# Editing a nanobody against a bacterial YbjN domain-containing protein

The nanobody covered a helical patch near the N-terminus of its target, a bacterial YbjN domain-containing protein. The patch was largely hydrophobic, with an aspartate and a few small polar side chains among its leucines and valine.

Target sequence: MNNLLWDLVAVTTTSWAADADSGVVWAGEFDGRRGVRLVQDCRDATTVWFETGDITLRFDAHLFGRTDDVDLQRRFLKFNHKSWPVAVSFDRREDVYLTGRIPAAAVDADMLGVIVGAIHDGVERLFPHCLAAARRGRETSR

Starting nanobody (VHH, 113 residues): DVQLQASGGGSVQAGGSLRLSCVASQNIPSNTILGWYRQVPGSQRERVALIKKDTTVYAGSVEGRFTISRDNAKNSIYLQMNNLKPEDSAVYYCRASNSGDYWGQGTQVTVSS

The predicted pose of the binder on its target:
Amino acid sequence: MNNLLWDLVAVTTTSWAADADSGVVWAGEFDGRRGVRLVQDCRDATTVWFETGDITLRFDAHLFGRTDDVDLQRRFLKFNHKSWPVAVSFDRREDVYLTGRIPAAAVDADMLGVIVGAIHDGVERLFPHCLAAARRGRETSR
Amino acid sequence: DVQLQASGGGSVQAGGSLRLSCVASQNIPSNTILGWYRQVPGSQRERVALIKKDTTVYAGSVEGRFTISRDNAKNSIYLQMNNLKPEDSAVYYCRASNSGDYWGQGTQVTVSS
Repeated sequence: MNNLLWDLVAVTTTSWAADADSGVVWAGEFDGRRGVRLVQDCRDATTVWFETGDITLRFDAHLFGRTDDVDLQRRFLKFNHKSWPVAVSFDRREDVYLTGRIPAAAVDADMLGVIVGAIHDGVERLFPHCLAAARRGRETSR
Repeated sequence: DVQLQASGGGSVQAGGSLRLSCVASQNIPSNTILGWYRQVPGSQRERVALIKKDTTVYAGSVEGRFTISRDNAKNSIYLQMNNLKPEDSAVYYCRASNSGDYWGQGTQVTVSS
């Protein structure tokens, strides 16, 4: 059966990509996932992926490459303490992501906006610190 | 509580056109997601086209050939199907999603080569 959540995600993300004021410059489908590309100030763009399941909506965005900087990792944990609906996590390659999942029944067009806004703002807040940590590592290497 | 009546199916040769209609039993709110789906026996229904307000979404296999539209005065949604191919043969269902999820009874489209 077709997934009502999928249809909602598809029409909502397509409407954003058609709206010049949305900050979304692309929406599309790849490998069963629905994606949107967000314009950022701290970097060129962020791509958010949605995966619709029977029980949950899952979403993620890549934040940064692997980091061994302990102070940055502590910043991620402090961010997670106050954040919703996304949290910072590592994937199996230890790349850094903003990720989340929420019950499918809780999703409407406004909630999709909250998710995308939280990712946008999370990237704006955290990405500069990721760059600074990478710079510190280069400067302090012996 | 919304009842949907689909019509306009039929047999046509490849390259031909058909227009499907779906009439709702009452007014359809503008924030409703309306759509056309199709099903070949033994397969799951697949999304063909969606419309909500001015936003449309099409399956890649029909983009450029099919057009979904609505007429609020007639409580109707349409699917204009051009340049039909044999792989478009299916039962086509209209659907309305808002506080409820409502399906039409289907209309058969058969495209012969």

Numbering runs sequentially along each chain and follows no antibody scheme. All structures and binding changes here were computed by a model that assesses predicted interfaces, and none was measured.

In the starting complex, the binder's I33 (CDR1) and L50, K52, T55 and V57 (CDR2) surrounded target V11. Its framework Y37 hydrogen-bonded to target D7, and R95 and D101 (CDR3) lay against target L4. Each step edited the best design so far, called the parent sequence, and was compared with it.

## 1. L50F, T55S and D101N

Binder L50 had rested on target D7 and V11, T55 on target V11, T14 and S15, and D101 on target L4. The predicted binding call for these edits was a large loss. The variant could not be placed reliably on the target. A phenyl ring may have crowded position 50, though serine also removed a methyl group and asparagine a charge.

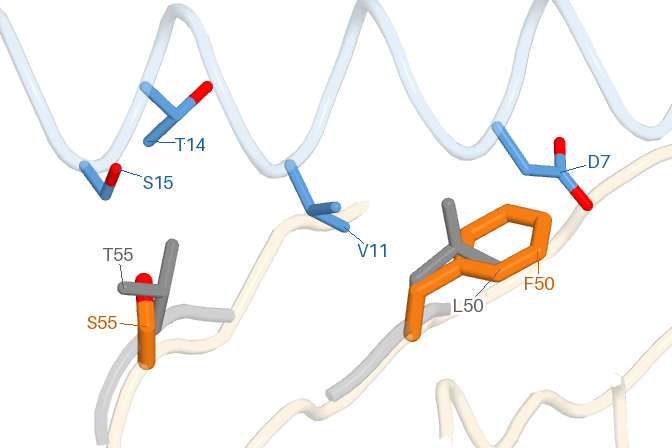
L50F and T55S near target D7, V11, T14 and S15, overlaid on the earlier pose, with old side chains gray, new ones orange and target residues blue. Dashes in these pictures mark polar contacts in a single prediction; the description keeps to bonds found in a majority of the models.

## 2. L50Y, T55S and R95L

Along with the edits at L50 and T55, this step replaced binder R95, which had touched target L4 and formed a salt bridge with target D7. The modelled interface was plausibly much less stable, and no dependable pose emerged. Leucine could not have kept the salt bridge, but the two CDR2 edits were also suspects.

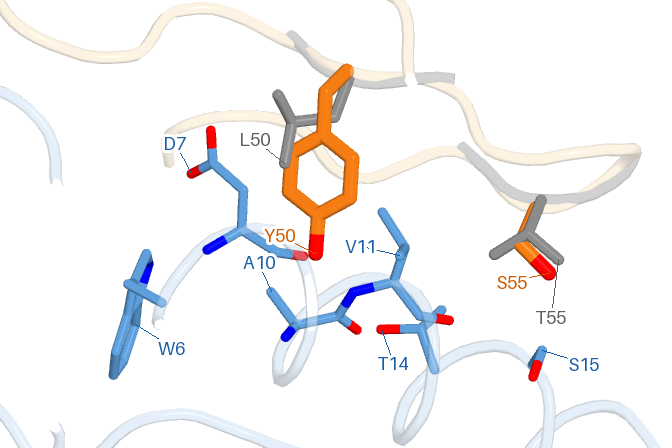
L50Y and T55S overlaid on the earlier pose, near target D7, V11, T14 and S15.

## 3. T55Y, S97Y and D101E

Binder T55 had sat against the target helix, while in CDR3 S97 had grazed target L4 and D101 had leaned on it. With these edits, the complex was predicted to form far less readily. Its arrangement was left uncertain. All three side chains grew, so crowding was one possible cause.

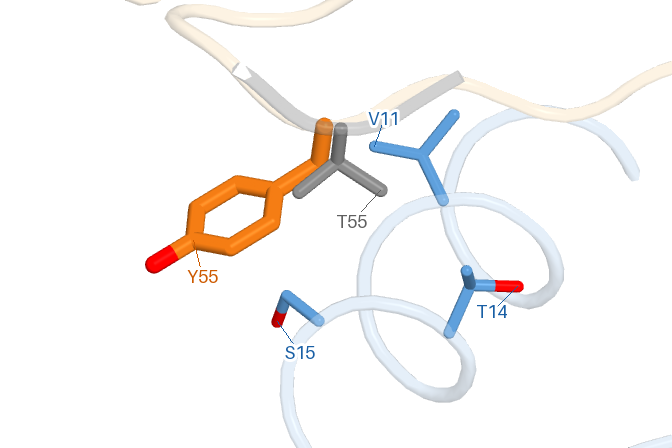
T55Y beside target V11, T14 and S15.

## 4. I33V, L50H and S97I

Binder I33 had contacted target L8 and V11, with L50 also on V11 and S97 at the edge of target L4. The computed call was a heavy loss, with no trustworthy pose. A shorter residue at 33 and a polar ring at 50 may both have weakened the hydrophobic cover over V11.

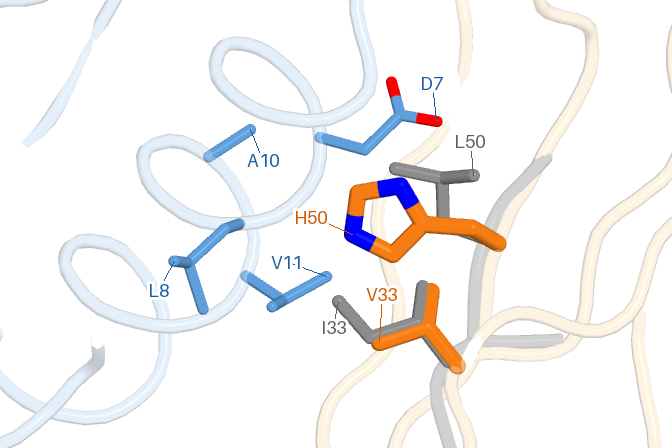
I33V and L50H overlaid on the earlier pose, near target D7, L8 and V11.

## 5. I33L, L50A and K52I

Binder I33, L50 and K52 had all touched target V11. The predicted interface after these edits was much less stable, and the model found no convincing placement. All the replacements were nonpolar, which suggested that hydrophobicity alone was not enough. Alanine, for example, could have left a gap where leucine had been.

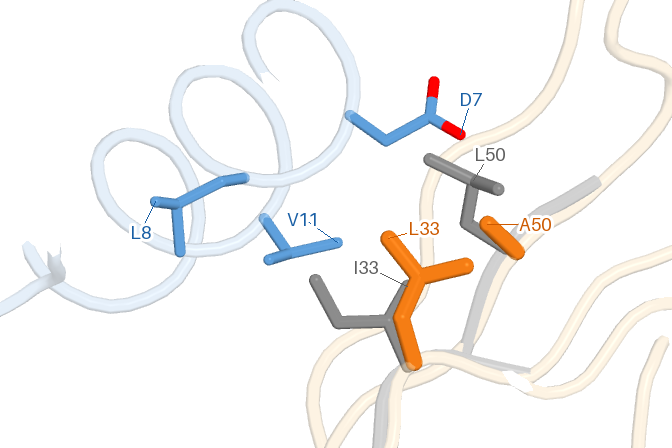
I33L and L50A overlaid on the earlier pose, near target D7, L8 and V11.

## 6. I33V

This edit removed one carbon from the binder isoleucine that had lain across target L8 and V11. The complex was expected to form much less readily. Even this conservative change left no reliable pose, so the fit probably depended on isoleucine's reach. The same edit could have been enough to account for step 4.

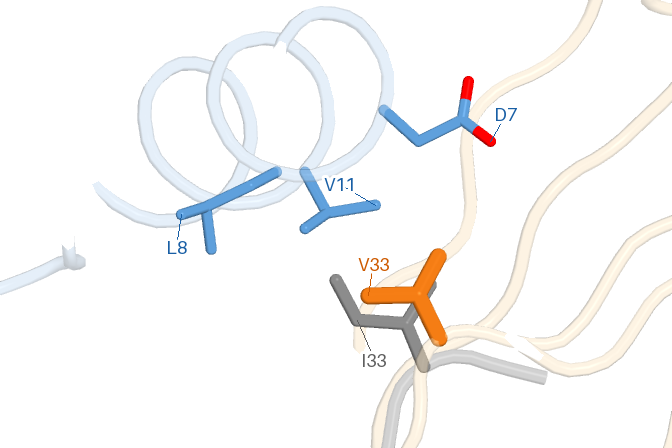
I33V beside target D7, L8 and V11.

## 7. I33L, R95H and S97A

Binder I33 had covered target L8 and V11, R95 had paired with target D7, and S97 had brushed target L4. The predicted call was a large loss, without a credible pose. Leucine branches differently from isoleucine, and histidine is shorter than arginine and mostly uncharged, so either could have disturbed the fit.

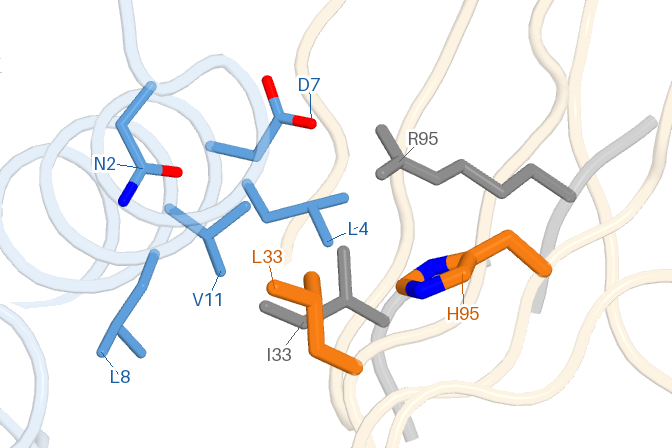
I33L and R95H near target L4, D7, L8 and V11.

## 8. S30D, T32S and S97G

Binder S30 and T32 in CDR1 had made no lasting contact with the target, and S97 had only skimmed target L4. The modelled interface was plausibly more stable, and this variant became the parent sequence.

D30 and S32 still made no steady contact, and G97 remained at the margin of L4. The contacts did not explain the gain, and no one edit could be credited.

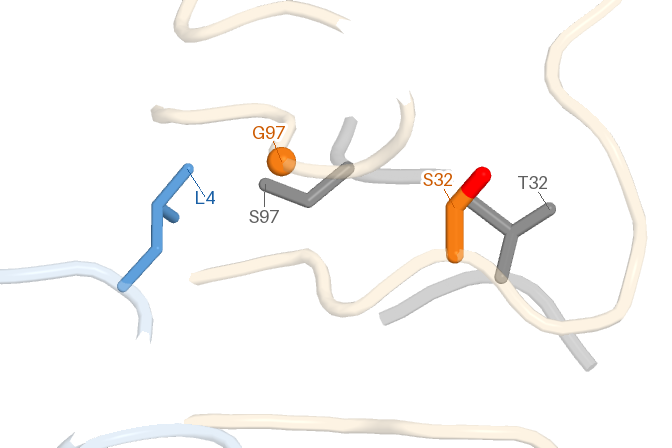
S97G and T32S, with target L4.

## 9. T56L, G97K and D101R

Binder T56 in CDR2 had lightly touched target T14, while G97 and D101 had bordered target L4. The edited binder was predicted to form its complex far less readily, and its position could not be established. Two long, positive side chains near R95 and a target leucine may have been hard to accommodate.

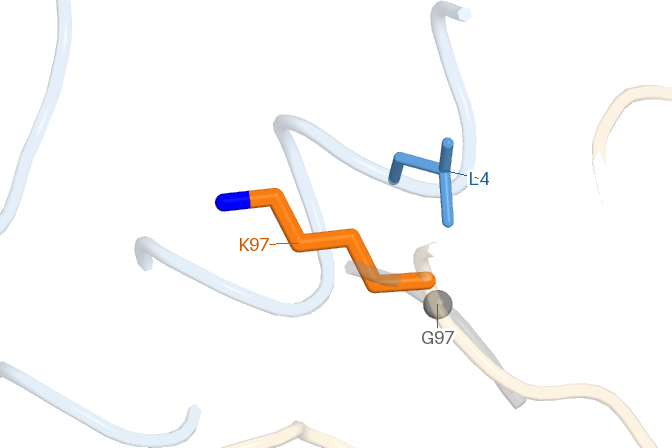
G97K beside target L4.

## 10. S99K

Binder S99 in CDR3 had no persistent contact with the target. The computed binding call for S99K was a gain, and the edit joined the parent sequence. K99 had no steady contact either. Longer-range attraction to acidic target residues or a change in loop shape was possible, but the contacts offered no explanation.

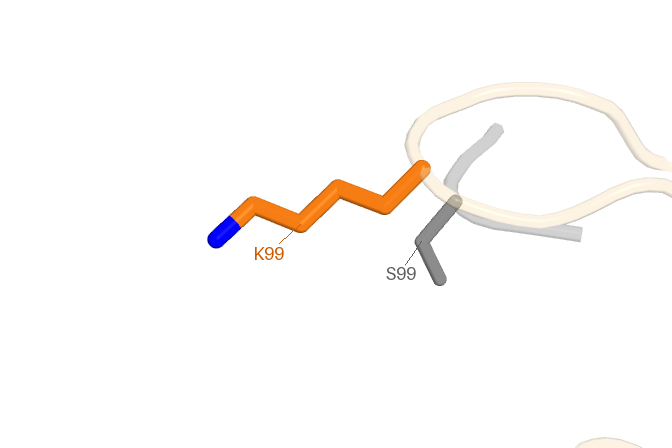
S99K, with no target residue close enough to be drawn.

## 11. R95Y

Binder R95 had supplied a salt bridge to target D7 and a contact with target L4. The predicted interface after R95Y was less stable, so the parent sequence was kept.

Y95 lay against target L4 and L8, and the binder shifted. Its N31 gained a hydrogen bond to target D110, I33 reached target A109, and Y37 met target L4. Meanwhile binder I33 left target D7, R47 left target W6, and K52 left target V11. The new contacts apparently did not make up for these losses and the missing salt bridge.

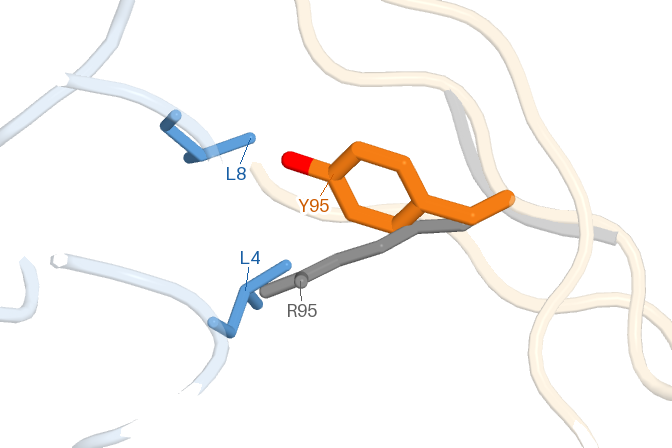
R95Y near target L4 and L8, with the old binder overlaid on the new pose.

## 12. K52Y

Binder K52 had rested on target V11. With K52Y, the complex was expected to form less readily, and the edit was not kept. Y52 also touched only V11. In this pose, the ring seemed to find no additional surface in exchange for lysine's charge and flexibility.

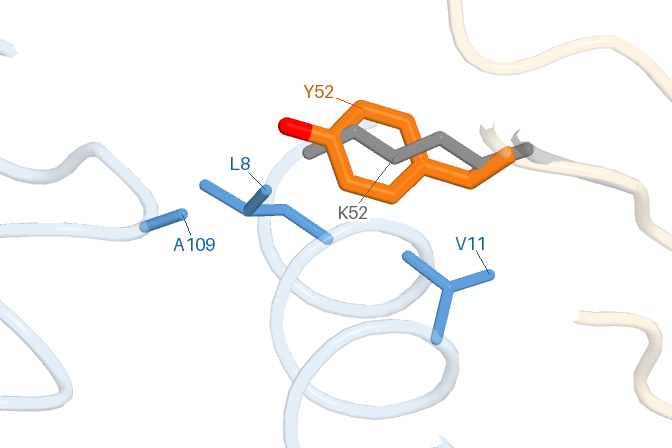
K52Y near target L8, V11 and A109.

## 13. I33Q, V57F and R95N

In the parent sequence, binder I33 had touched target D7, L8 and V11, V57 had touched target A10, V11 and T14, and R95 had paired with D7. The predicted call was a severe loss, and the pose was unresolved. A polar amide at 33, extra bulk at 57 or the loss of the salt bridge could each have contributed.

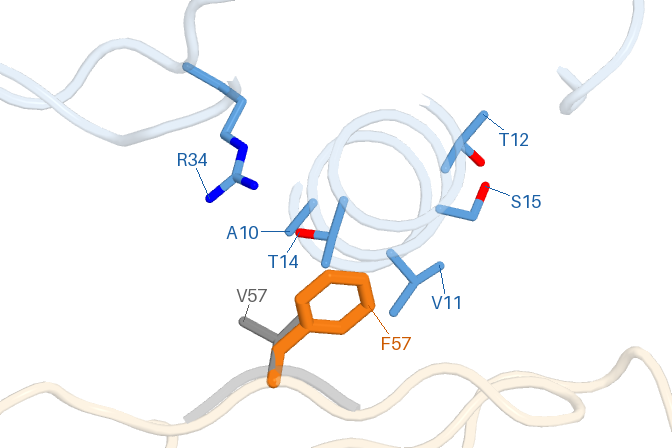
V57F overlaid on the earlier pose, near target A10, V11, T14 and S15.

## 14. L50N

Binder L50 had spanned target D7 and V11. The computed interface after L50N was much less stable. N50 stayed against D7 and formed a hydrogen bond with it, but no longer touched V11. Nonpolar contact with the valine was probably worth more here than an added polar bond.

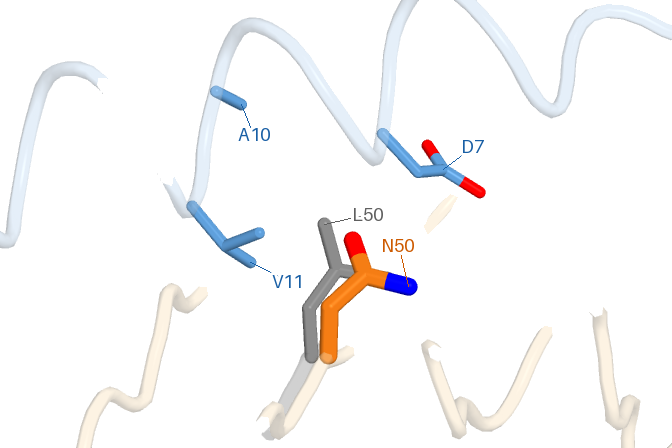
L50N near target D7, A10 and V11.

## 15. I33L, L50I and T55V

Binder I33, L50 and T55 had together lined the target helix from D7 to S15. With these edits, the complex was predicted to form less readily. All three replacements kept the earlier contacts, and L33 added target L4, so the contacts did not explain the decline. Altered branching or the loss of threonine's hydroxyl may have worsened the fit.

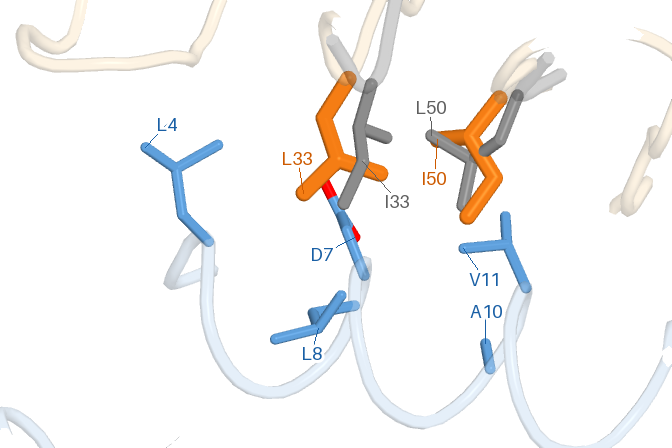
I33L and L50I near target L4, D7, L8 and V11.

## 16. V57S, R95V and D101S

Binder V57 had covered target A10, V11 and T14, while R95 and D101 had met target L4, with R95 also bound to target D7. The modelled call was a large loss, with no secure placement. The smaller replacements may have thinned the packing at both ends of the patch, and valine could not keep the salt bridge.

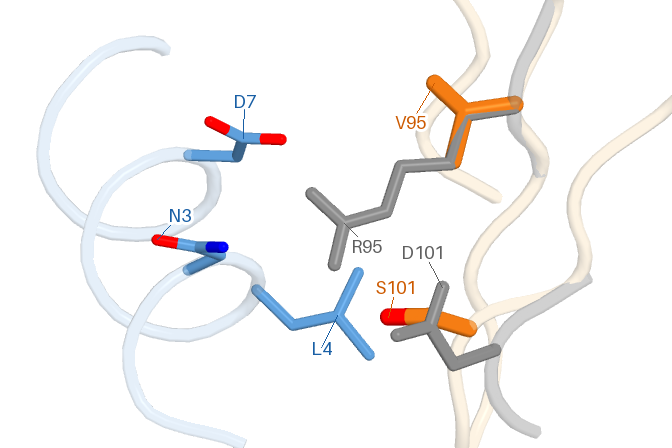
R95V and D101S overlaid on the earlier pose, near target N3, L4 and D7.

## 17. K52Y, R95Y and G97S

Binder K52 had touched target V11, R95 had engaged target L4 and D7, and G97 had grazed L4. The predicted interface was far more stable, and this variant became the parent sequence.

The binder shifted much as in step 11, again gaining contacts with target D110, A109 and L4. Y95 lay on target L4 and L8, the restored S97 met L8, and Y52 spread across target V11, T12, S15 and A109. Binder I33 left target D7, R47 left target W6, and T55 left target V11.

Each tyrosine alone had been a predicted loss. A likely reading was that Y95 favored a pose in which lysine at 52 lost its hold but tyrosine found a broad surface. The contribution of G97S was not isolated.

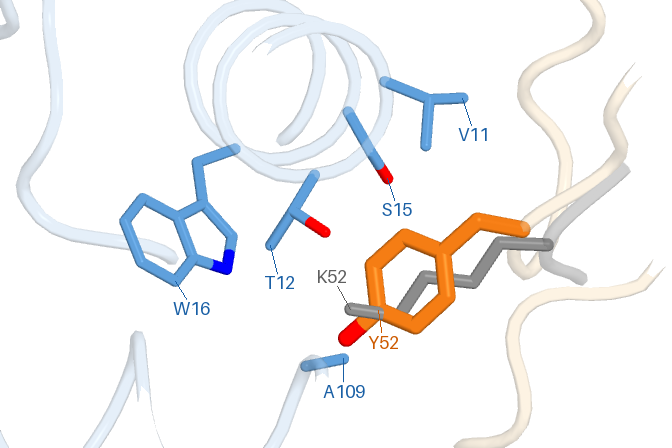
K52Y near target V11, T12, S15, W16 and A109, with the old binder overlaid on the new pose.

## The final design and what the target wants

The design from step 17 was the best overall, with a confidently modelled interface and far better predicted binding than the start. It carried S30D, T32S, K52Y, R95Y and S99K, while position 97 had returned to serine.

Final sequence: DVQLQASGGGSVQAGGSLRLSCVASQNIPDNSILGWYRQVPGSQRERVALIYKDTTVYAGSVEGRFTISRDNAKNSIYLQMNNLKPEDSAVYYCYASNKGDYWGQGTQVTVSS

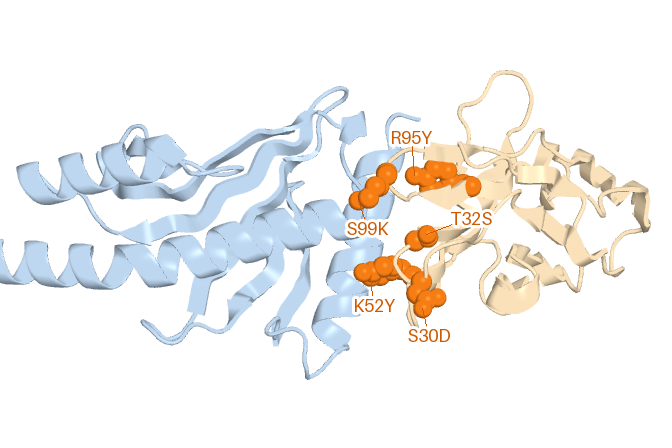
The final complex, with the target pale blue, the binder pale orange and side chains that differ from the start shown as orange spheres.

The predictions favored closely fitted nonpolar side chains over target L4, L8 and V11. That meant isoleucine at binder position 33, leucine at 50, and tyrosines at 52 and 95 introduced together, with serine at 97. Binder V57 added cover on V11, although it was never changed alone.

Polar partners surrounded this core in the final model. Target D7 took a hydrogen bond from binder Y37 and a salt bridge from framework R47. Binder T55 hydrogen-bonded to target S15, N31 to target D110, and the backbone of K99 to target D108.

The predictions argued against shortening I33, giving up L50's contact with V11 for a polar bond, or adding either tyrosine alone. Every variant that changed position 33 or 50 fared worse, so the predictions favored keeping both as they were.